Reading an antibody interface with a putative pterin-4-alpha-carbinolamine dehydratase

The surface this antibody covers is a stretch of beta strands, their connecting loops and one side of a neighbouring helix. It belongs to a putative pterin-4-alpha-carbinolamine dehydratase from Bacillales, and the binder is an Fv, a pair of heavy and light variable domains. All structures and binding outcomes here are computer predictions, not measurements.

Target sequence: MERLSDEQVQQELDKLPNWKLVDEKWIRRRYKFKDYLDGVEFVRKVAEYAESKNHHPNIAIDYKVVTLKISSWEMRGLTDLDFEMVHHFDELYEG

Starting design: VH: QITLKESGPTLVKPTQTLTLTCTVSGFSLTSDSVHWIRQPPGKALEWLGVIYGIEATQYNAAFMSRLTITKDNSKNQVVLTMNNMDPVDTATYYCARTDDSIFYFDYWGQGTLVTVSS VL: DIQMTQSPSSLSASVGDRVTITCKASQDVGKYLAWYQQKPGKAPKLLIYDGSNRYTGVPDRFSGSGYGTDFTFTISSLQPEDIATYFCQQYLSVLYTFGQGTKLEIK

This is the structural model for those sequences.
Amino acid sequence: MERLSDEQVQQELDKLPNWKLVDEKWIRRRYKFKDYLDGVEFVRKVAEYAESKNHHPNIAIDYKVVTLKISSWEMRGLTDLDFEMVHHFDELYEG
Amino acid sequence: QITLKESGPTLVKPTQTLTLTCTVSGFSLTSDSVHWIRQPPGKALEWLGVIYGIEATQYNAAFMSRLTITKDNSKNQVVLTMNNMDPVDTATYYCARTDDSIFYFDYWGQGTLVTVSS
Amino acid sequence: DIQMTQSPSSLSASVGDRVTITCKASQDVGKYLAWYQQKPGKAPKLLIYDGSNRYTGVPDRFSGSGYGTDFTFTISSLQPEDIATYFCQQYLSVLYTFGQGTKLEIK
């Protein structure tokens, strides 16, 4: 698992219009839910997936908004795994 | 002391390319992101895009076909290039920075008015 | 896109008055709303973030409240230096959108 180059990060961000770079090393998205418990269920699905990958996002629940932020901290940047996982998070949100 | 300042032409003809430069001081472009935001006369501000410290960019979809943001870290400059200007693009153009987040803007330039007319 | 609608578009008030400005989002933005002050010919300044938190150095007379679609910005006792345009911004989504602004004048 290797840290992506800056050019590779740009290429991945182009595919992810709802995600933003934070502190040059993290990507973050906010997910809005109509009902609070739908957000909690989304977090459960995210957590199960993250556990299966042995790689975990920072998860914050702020009532009806869930924020996911992910990085490969030990690599001091982003990896293919980070981007693979955030695509799956978006699929979980969309259904 | 953190500052940003926009510079470039104040008058551009329709179809021409606008180039604006944001010159920054008091922070490093290698670690902080810079955004471009414009305000048409009498209208709301519009976010145009961002360039990150790693030089990745993201753009407002409404403008992305004709918008490019680049930077030169050694000159402390961020450059906005906007092709095919139209009179509706007349606006005050700002550059802005965030130090802790990419979602609100705590340091702005003074803005530069760009008029697009024949 | 999430549209932000402010009201009123302008108002006049006297020194010492309580001033209230509202911002409505076309979609629920949670707490993710900021308020800015822009004086004539000057850069905008951040006053309020996350709906109700005062930014560093902002006087206590400025406050914000709300969640979701309906937000309120209040100046508890208007001062002469508060002449400005005030506008809101949502940052729930990656496409930041702004209110059209409220021009505040002293009568």

Numbering runs sequentially along each chain rather than by an antibody scheme. Binder residues are marked heavy or light, and all others belong to the target. Each variant is built on and compared with the current lead, initially the starting design.

What does light K31R do in CDR-L1, where the lysine rests against target Asp62 and forms a salt bridge with it?

Prediction: The mutation is expected to be very harmful, leaving no reliable bound structure. Arginine keeps the positive charge, so the known contacts do not explain the result.

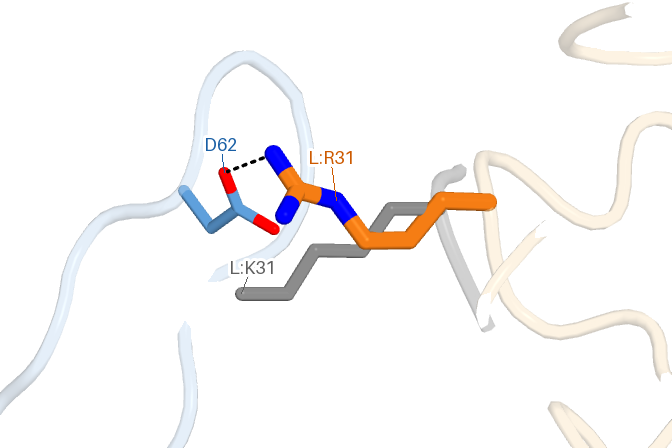
Light K31R beside target Asp62, with the old side chain gray, the new one orange and the target blue. Throughout, dashed lines are the polar contacts of just the one model drawn; the text follows the consensus of the predictions, so the two can differ.

Heavy Ile102 in CDR-H3 only grazes target Arg28. How does heavy I102Y fare?

Prediction: Tyrosine is predicted to do great harm, and the antibody cannot be placed with confidence. The larger ring may not fit so close to the target's strands.

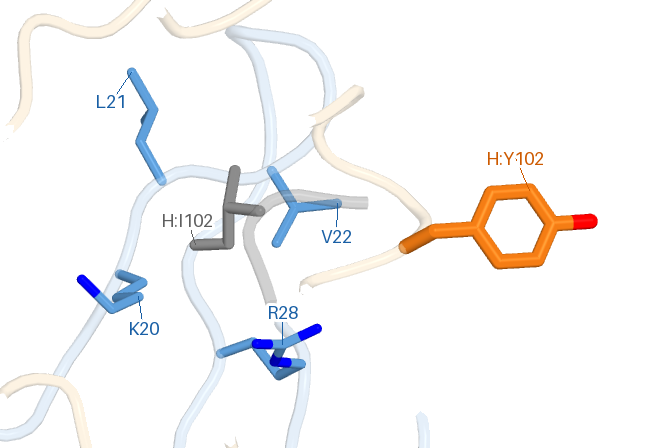
Heavy I102Y, overlaid on the lead's pose, near target Lys20, Leu21, Val22 and Arg28.

In CDR-H2, heavy Ala56 lies against Gln10 of the target helix, while heavy Thr57 hydrogen bonds to it through both backbone and side chain. What follows from heavy A56S + T57V?

Prediction: The pair is predicted to be very harmful, with no dependable pose. Valine lacks threonine's hydroxyl, which could cost a bond to Gln10, but the serine may also contribute.

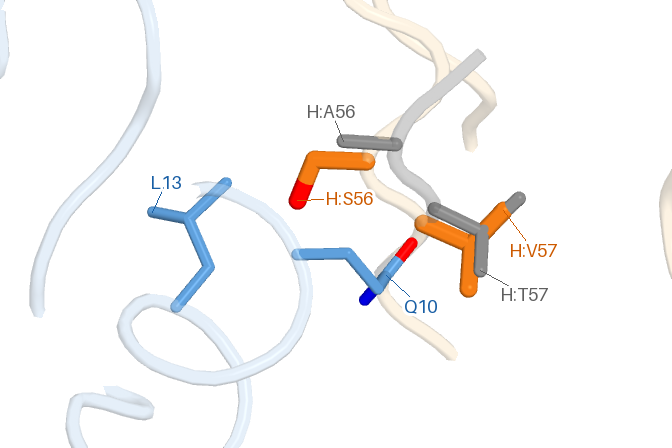
Heavy A56S + T57V, overlaid on the lead's pose, with target Gln10 and Leu13.

Light Leu92 in CDR-L3 nestles against target Arg30 and Val65. What is the effect of light L92E?

Prediction: Modelled binding suffers badly, and no clear complex emerges. Although glutamate could in principle pair with arginine, this spot probably needs a nonpolar side chain against Val65.

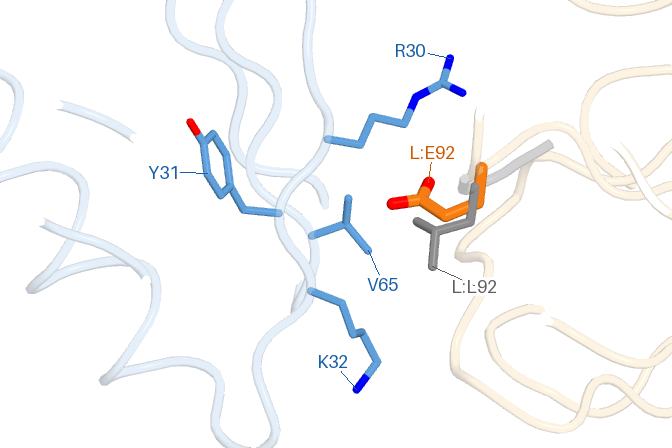
Light L92E, overlaid on the lead's pose, with target Arg30, Tyr31, Lys32 and Val65.

The ring of heavy Phe103 in CDR-H3 leans on target Arg28. What happens with heavy F103S?

Prediction: Serine is predicted to be very harmful, and the binding position becomes uncertain. It likely gives up the ring's contact without supplying a strong interaction in return.

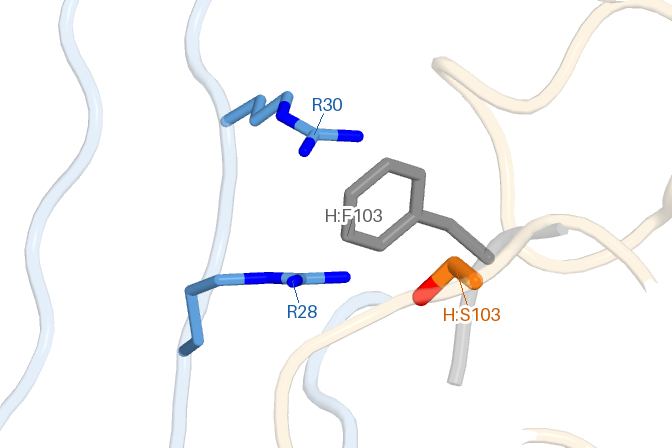
Heavy F103S, overlaid on the lead's pose, with target Arg28 and Arg30.

Heavy Ala56 touches target Gln10, and light Val94 in CDR-L3 touches Asn18 and Lys20. How does heavy A56L + light V94D compare with the current lead?

Prediction: Severe harm is predicted, with no trustworthy structure to inspect. Crowding at the helix or a charge replacing a nonpolar contact could be responsible, and this variant cannot separate the two.

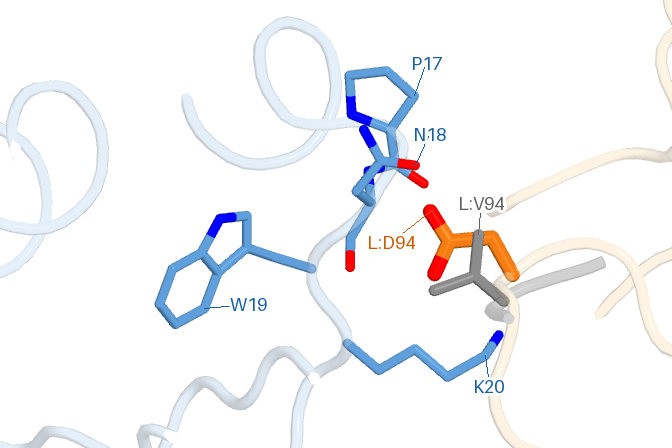
Light V94D, overlaid on the lead's pose, with target Pro17, Asn18, Trp19 and Lys20.

Heavy Tyr52 in CDR-H2 sits against target Leu21 and hydrogen bonds to its backbone. What comes of heavy Y52L + A56Q, which also replaces the alanine beside Gln10?

Prediction: Together they are expected to be very harmful, and the pose is unresolved. Leucine cannot reproduce tyrosine's hydrogen bond or flat ring, though the longer glutamine might be at fault too.

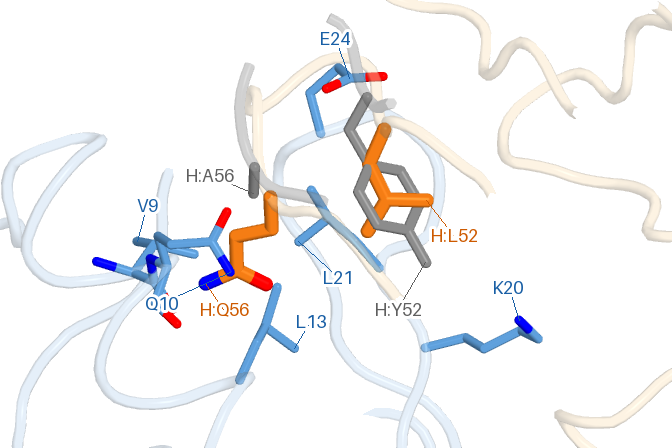
Heavy Y52L + A56Q, overlaid on the lead's pose, with target Val9, Gln10, Leu13, Lys20, Leu21 and Glu24.

What about heavy F103D, replacing the CDR-H3 ring that leans on target Arg28?

Prediction: Aspartate is predicted to be very helpful, and this variant becomes the current lead. Heavy Asp103 forms salt bridges with Lys20, Arg28 and Arg30, which cluster on the target's strands. Since serine fares poorly here, the gain probably comes from matching their positive charge rather than from removing bulk.

The surroundings adjust as well. Heavy Tyr52 now meets Lys20, and the backbones of heavy Glu55 and heavy Asp100 bond to Asp6 and Asp23, respectively. Heavy Gly53 and heavy Ile54 lose their backbone bonds to Glu24, and light Tyr96 no longer rests against Lys20.

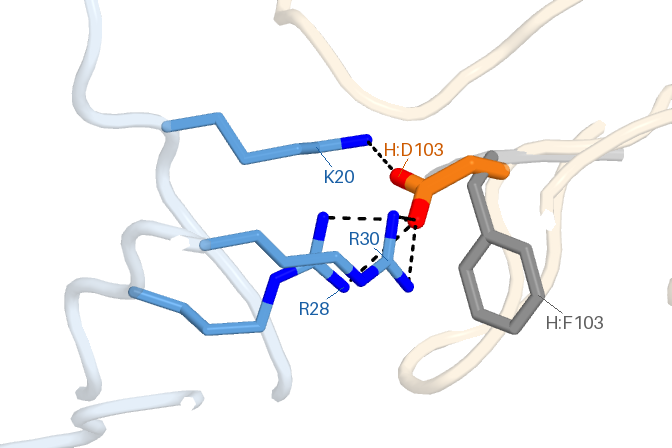
Heavy F103D with target Lys20, Arg28 and Arg30.

Heavy Gln58 in CDR-H2 hydrogen bonds to the backbone of target Trp19. Heavy Asp100 in CDR-H3 lies against the similarly charged Asp23, their backbones bonded. What does heavy Q58Y + D100K do?

Prediction: This combination is predicted to be very harmful. Heavy Tyr58 bonds to the backbone of Pro17 instead, while heavy Lys100 keeps the backbone bond to Asp23 but loses the close fit. Either change may outweigh any relief of charge repulsion.

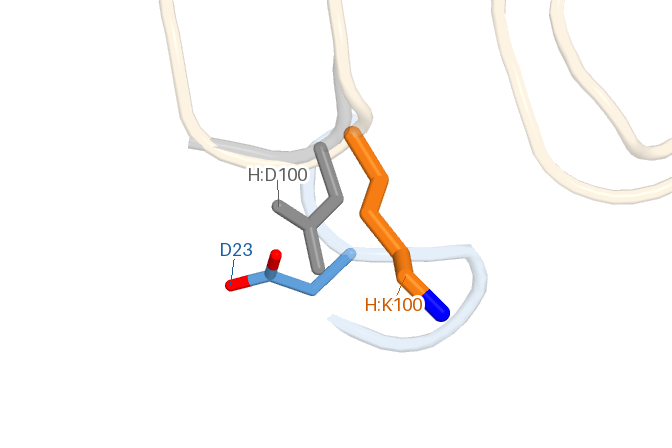
Heavy D100K beside target Asp23.

Heavy Glu55 in CDR-H2 bonds through its backbone to target Asp6, while light Ser93 in CDR-L3 has no lasting contact. How does heavy E55G + light S93E fare?

Prediction: The pair is predicted to be helpful, and both mutations are carried forward. Heavy Gly55 only brushes Gln10, while light Glu93 forms a salt bridge with target Lys32. That lysine also gains a hydrogen bond from light Gln27 and loses contact with light Asp28, and light Val94 leaves Asn18. The benefit could come from the new charge pair, from removing an acid near Asp6, or from both.

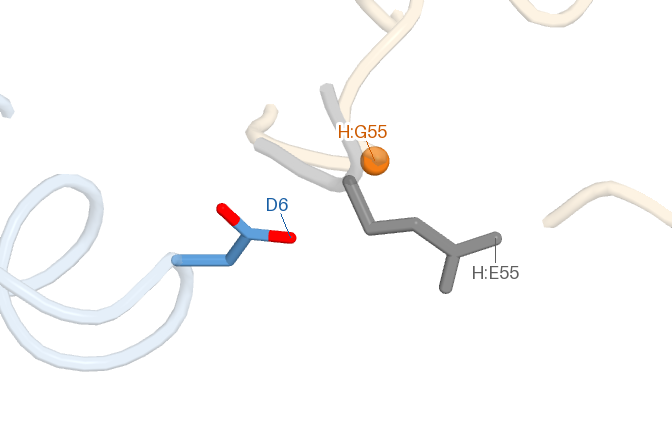
Heavy E55G beside target Asp6.

Heavy Tyr52 now rests on target Lys20 and Leu21, and heavy Asp103 pairs with Lys20, Arg28 and Arg30. What is the result of heavy Y52N + D103T?

Prediction: The computed effect is very harmful, with no credible bound arrangement. Threonine cannot make salt bridges and asparagine offers less surface than tyrosine, so both losses plausibly matter.

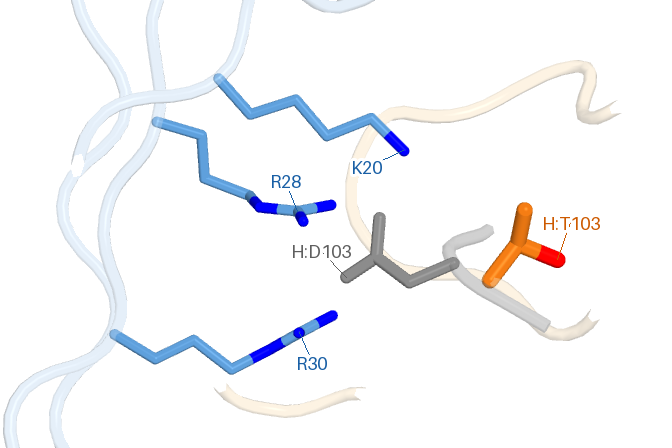
Heavy D103T, overlaid on the lead's pose, with target Lys20, Arg28 and Arg30.

Heavy Asp100 still sits against target Asp23, acid beside acid. What does heavy D100H change?

Prediction: Histidine is predicted to be harmless but no better, so the current lead stays. It touches Asp23 and bonds to it backbone to backbone. The like-charge contact disappears without benefit, suggesting that it costs little.

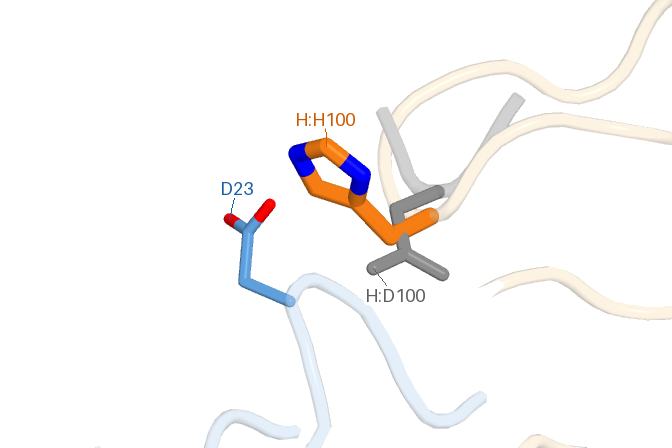
Heavy D100H beside target Asp23.

In the current lead, heavy Ile102 makes only glancing contact with target Lys20. How does heavy I102V compare?

Prediction: Expected binding is about the same, and this harmless mutation is not kept. Valine brushes Lys20 just as lightly, so isoleucine's extra carbon seems to add little.

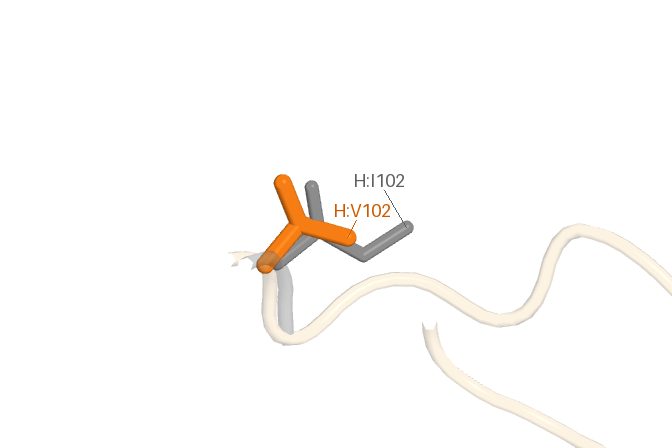
Heavy I102V, with no target residue near enough to be drawn.

Light Tyr32 in CDR-L1 lies across target Arg30 and Val65. What happens with light Y32K?

Prediction: Lysine is predicted to be very harmful. It still touches Arg30 but brings a positive charge beside it and no longer reaches Val65. Light Lys31 also loses its close fit with Asp62, as does light Val94 with Lys20. Repulsion and lost nonpolar contact probably both contribute.

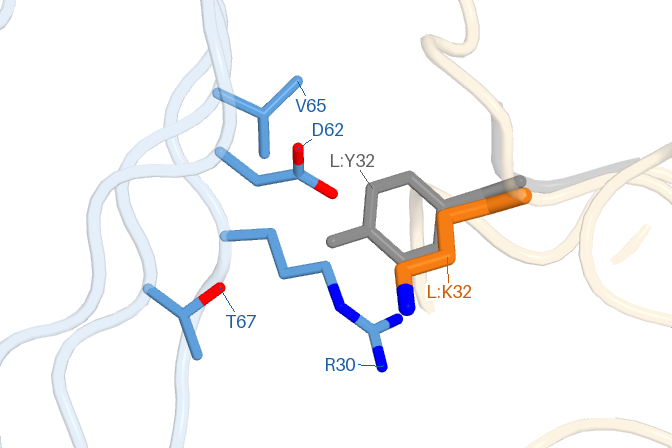
Light Y32K with target Arg30, Asp62, Val65 and Thr67.

Light Lys31 still touches target Asp62 and forms a salt bridge with it. What does light K31R do in the current lead?

Prediction: This time it is predicted to be harmless, though with no gain it is not adopted. Arginine preserves both interactions with Asp62. The contrast with the starting design suggests that an interface better anchored elsewhere can absorb this swap.

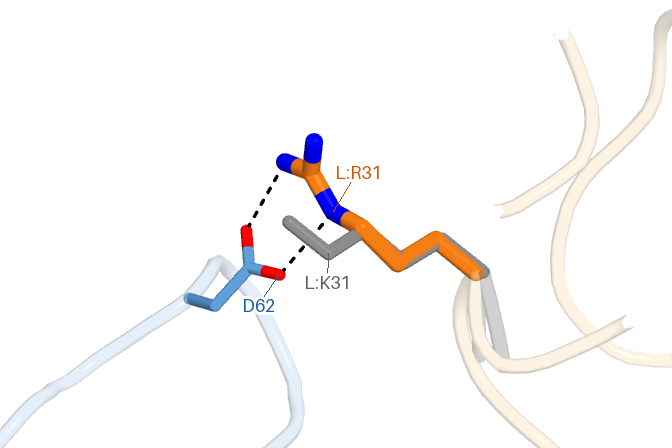
Light K31R beside target Asp62.

Heavy Ser31 in CDR-H1 bonds through its backbone to target Glu24, and light Tyr32 covers Arg30 and Val65. What follows from heavy S31N + light Y32M?

Prediction: Great harm to binding is expected. Heavy Asn31 only skims Glu24, and light Met32 keeps Arg30 but misses Val65. Both replacements of light Tyr32 thus lose Val65, which hints that the ring matters, although the heavy mutation may share the blame here.

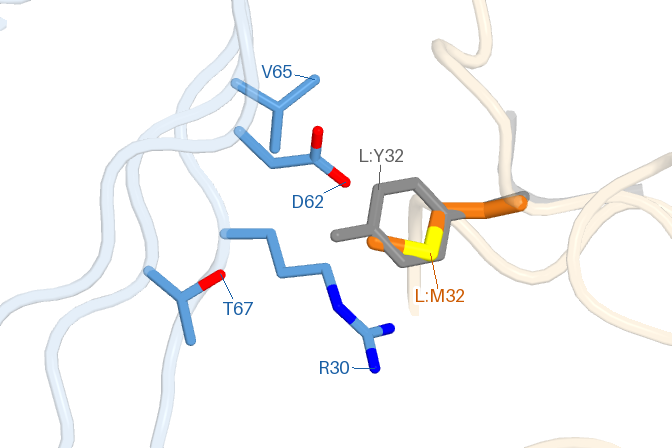
Light Y32M with target Arg30, Asp62, Val65 and Thr67.

Light Leu92 now fits against target Arg30, Lys32 and Val65. How does light L92Q fare?

Prediction: Glutamine is predicted to be very harmful. It stays against Arg30 and hydrogen bonds to its backbone, and light Tyr67 gains a bond to the backbone of Asp62. However, the leucine's contacts with target Lys32 and Val65 are gone. As with glutamate, a polar group seems a poor substitute here, even when it adds hydrogen bonds.

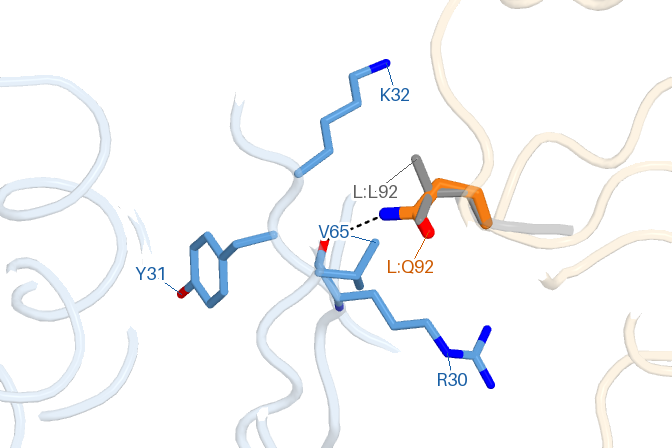
Light L92Q with target Arg30, Tyr31, Lys32 and Val65.

Heavy Thr98 in CDR-H3 has no consistent contact with the target. What is the effect of heavy T98L?

Prediction: Leucine is predicted to be helpful and joins the current lead. It scarcely reaches Lys20, but heavy Gly53 and heavy Ile54 regain their backbone bonds to Glu24, and the isoleucine also settles against that residue. Meanwhile, light Glu93 loses its salt bridge with target Lys32, and light Tyr96 loses a hydrogen bond to Lys20. The benefit is probably indirect, perhaps through a shift in how the heavy loops sit.

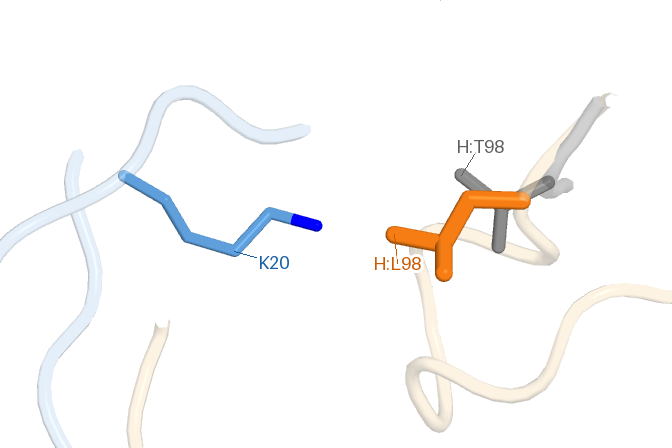
Heavy T98L near target Lys20.

The best design overall carries heavy E55G + T98L + F103D together with light S93E. It is predicted to bind far better than the starting design, and its interface is modelled with confidence.

Final design: VH: QITLKESGPTLVKPTQTLTLTCTVSGFSLTSDSVHWIRQPPGKALEWLGVIYGIGATQYNAAFMSRLTITKDNSKNQVVLTMNNMDPVDTATYYCARLDDSIDYFDYWGQGTLVTVSS VL: DIQMTQSPSSLSASVGDRVTITCKASQDVGKYLAWYQQKPGKAPKLLIYDGSNRYTGVPDRFSGSGYGTDFTFTISSLQPEDIATYFCQQYLEVLYTFGQGTKLEIK

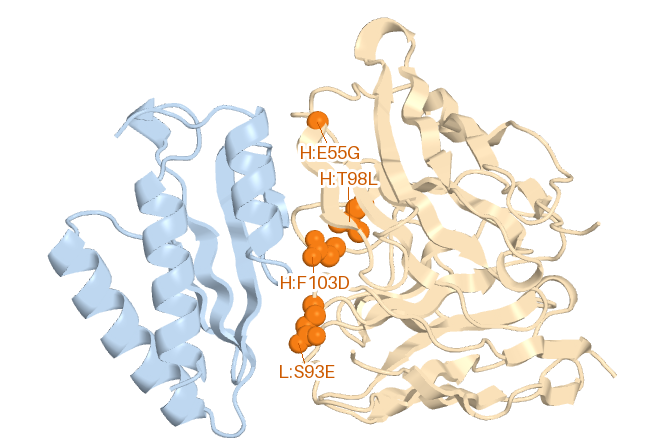
The whole final complex, with the target pale blue, the binder pale orange and the side chains that differ from the start as orange spheres.

What, then, does this target want from a binder? Above all, the predictions favor an aspartate at heavy 103, facing the positive cluster of Lys20, Arg28 and Arg30. In the final design the surrounding loop supports it, with heavy Asp100 pairing with Lys20 and the backbone of heavy 100 to 102 bonding to Arg28 and Arg30. Nearby, the patch formed by Arg30 and Val65 favors an aromatic ring at light 32 and a nonpolar leucine at light 92. A positive side chain at light 31 meets Asp62, with lysine the safer choice.

Toward the helix, the predictions favor keeping heavy Tyr52 and heavy Ile54 against Leu21, heavy Thr57 bonded to Gln10, and heavy Gln58 bonded to the Trp19 backbone, although no variant isolates their roles. They also favor leucine at heavy 98 and, as a pair, glycine at heavy 55 with glutamate at light 93.

They weigh against polar replacements at light 92, a positive charge at light 32, a small neutral residue at heavy 103 and, at least in the starting design, a bulky ring at heavy 102. The favored binder matches the target's positive cluster with negative charge while preserving the nonpolar contacts beside it.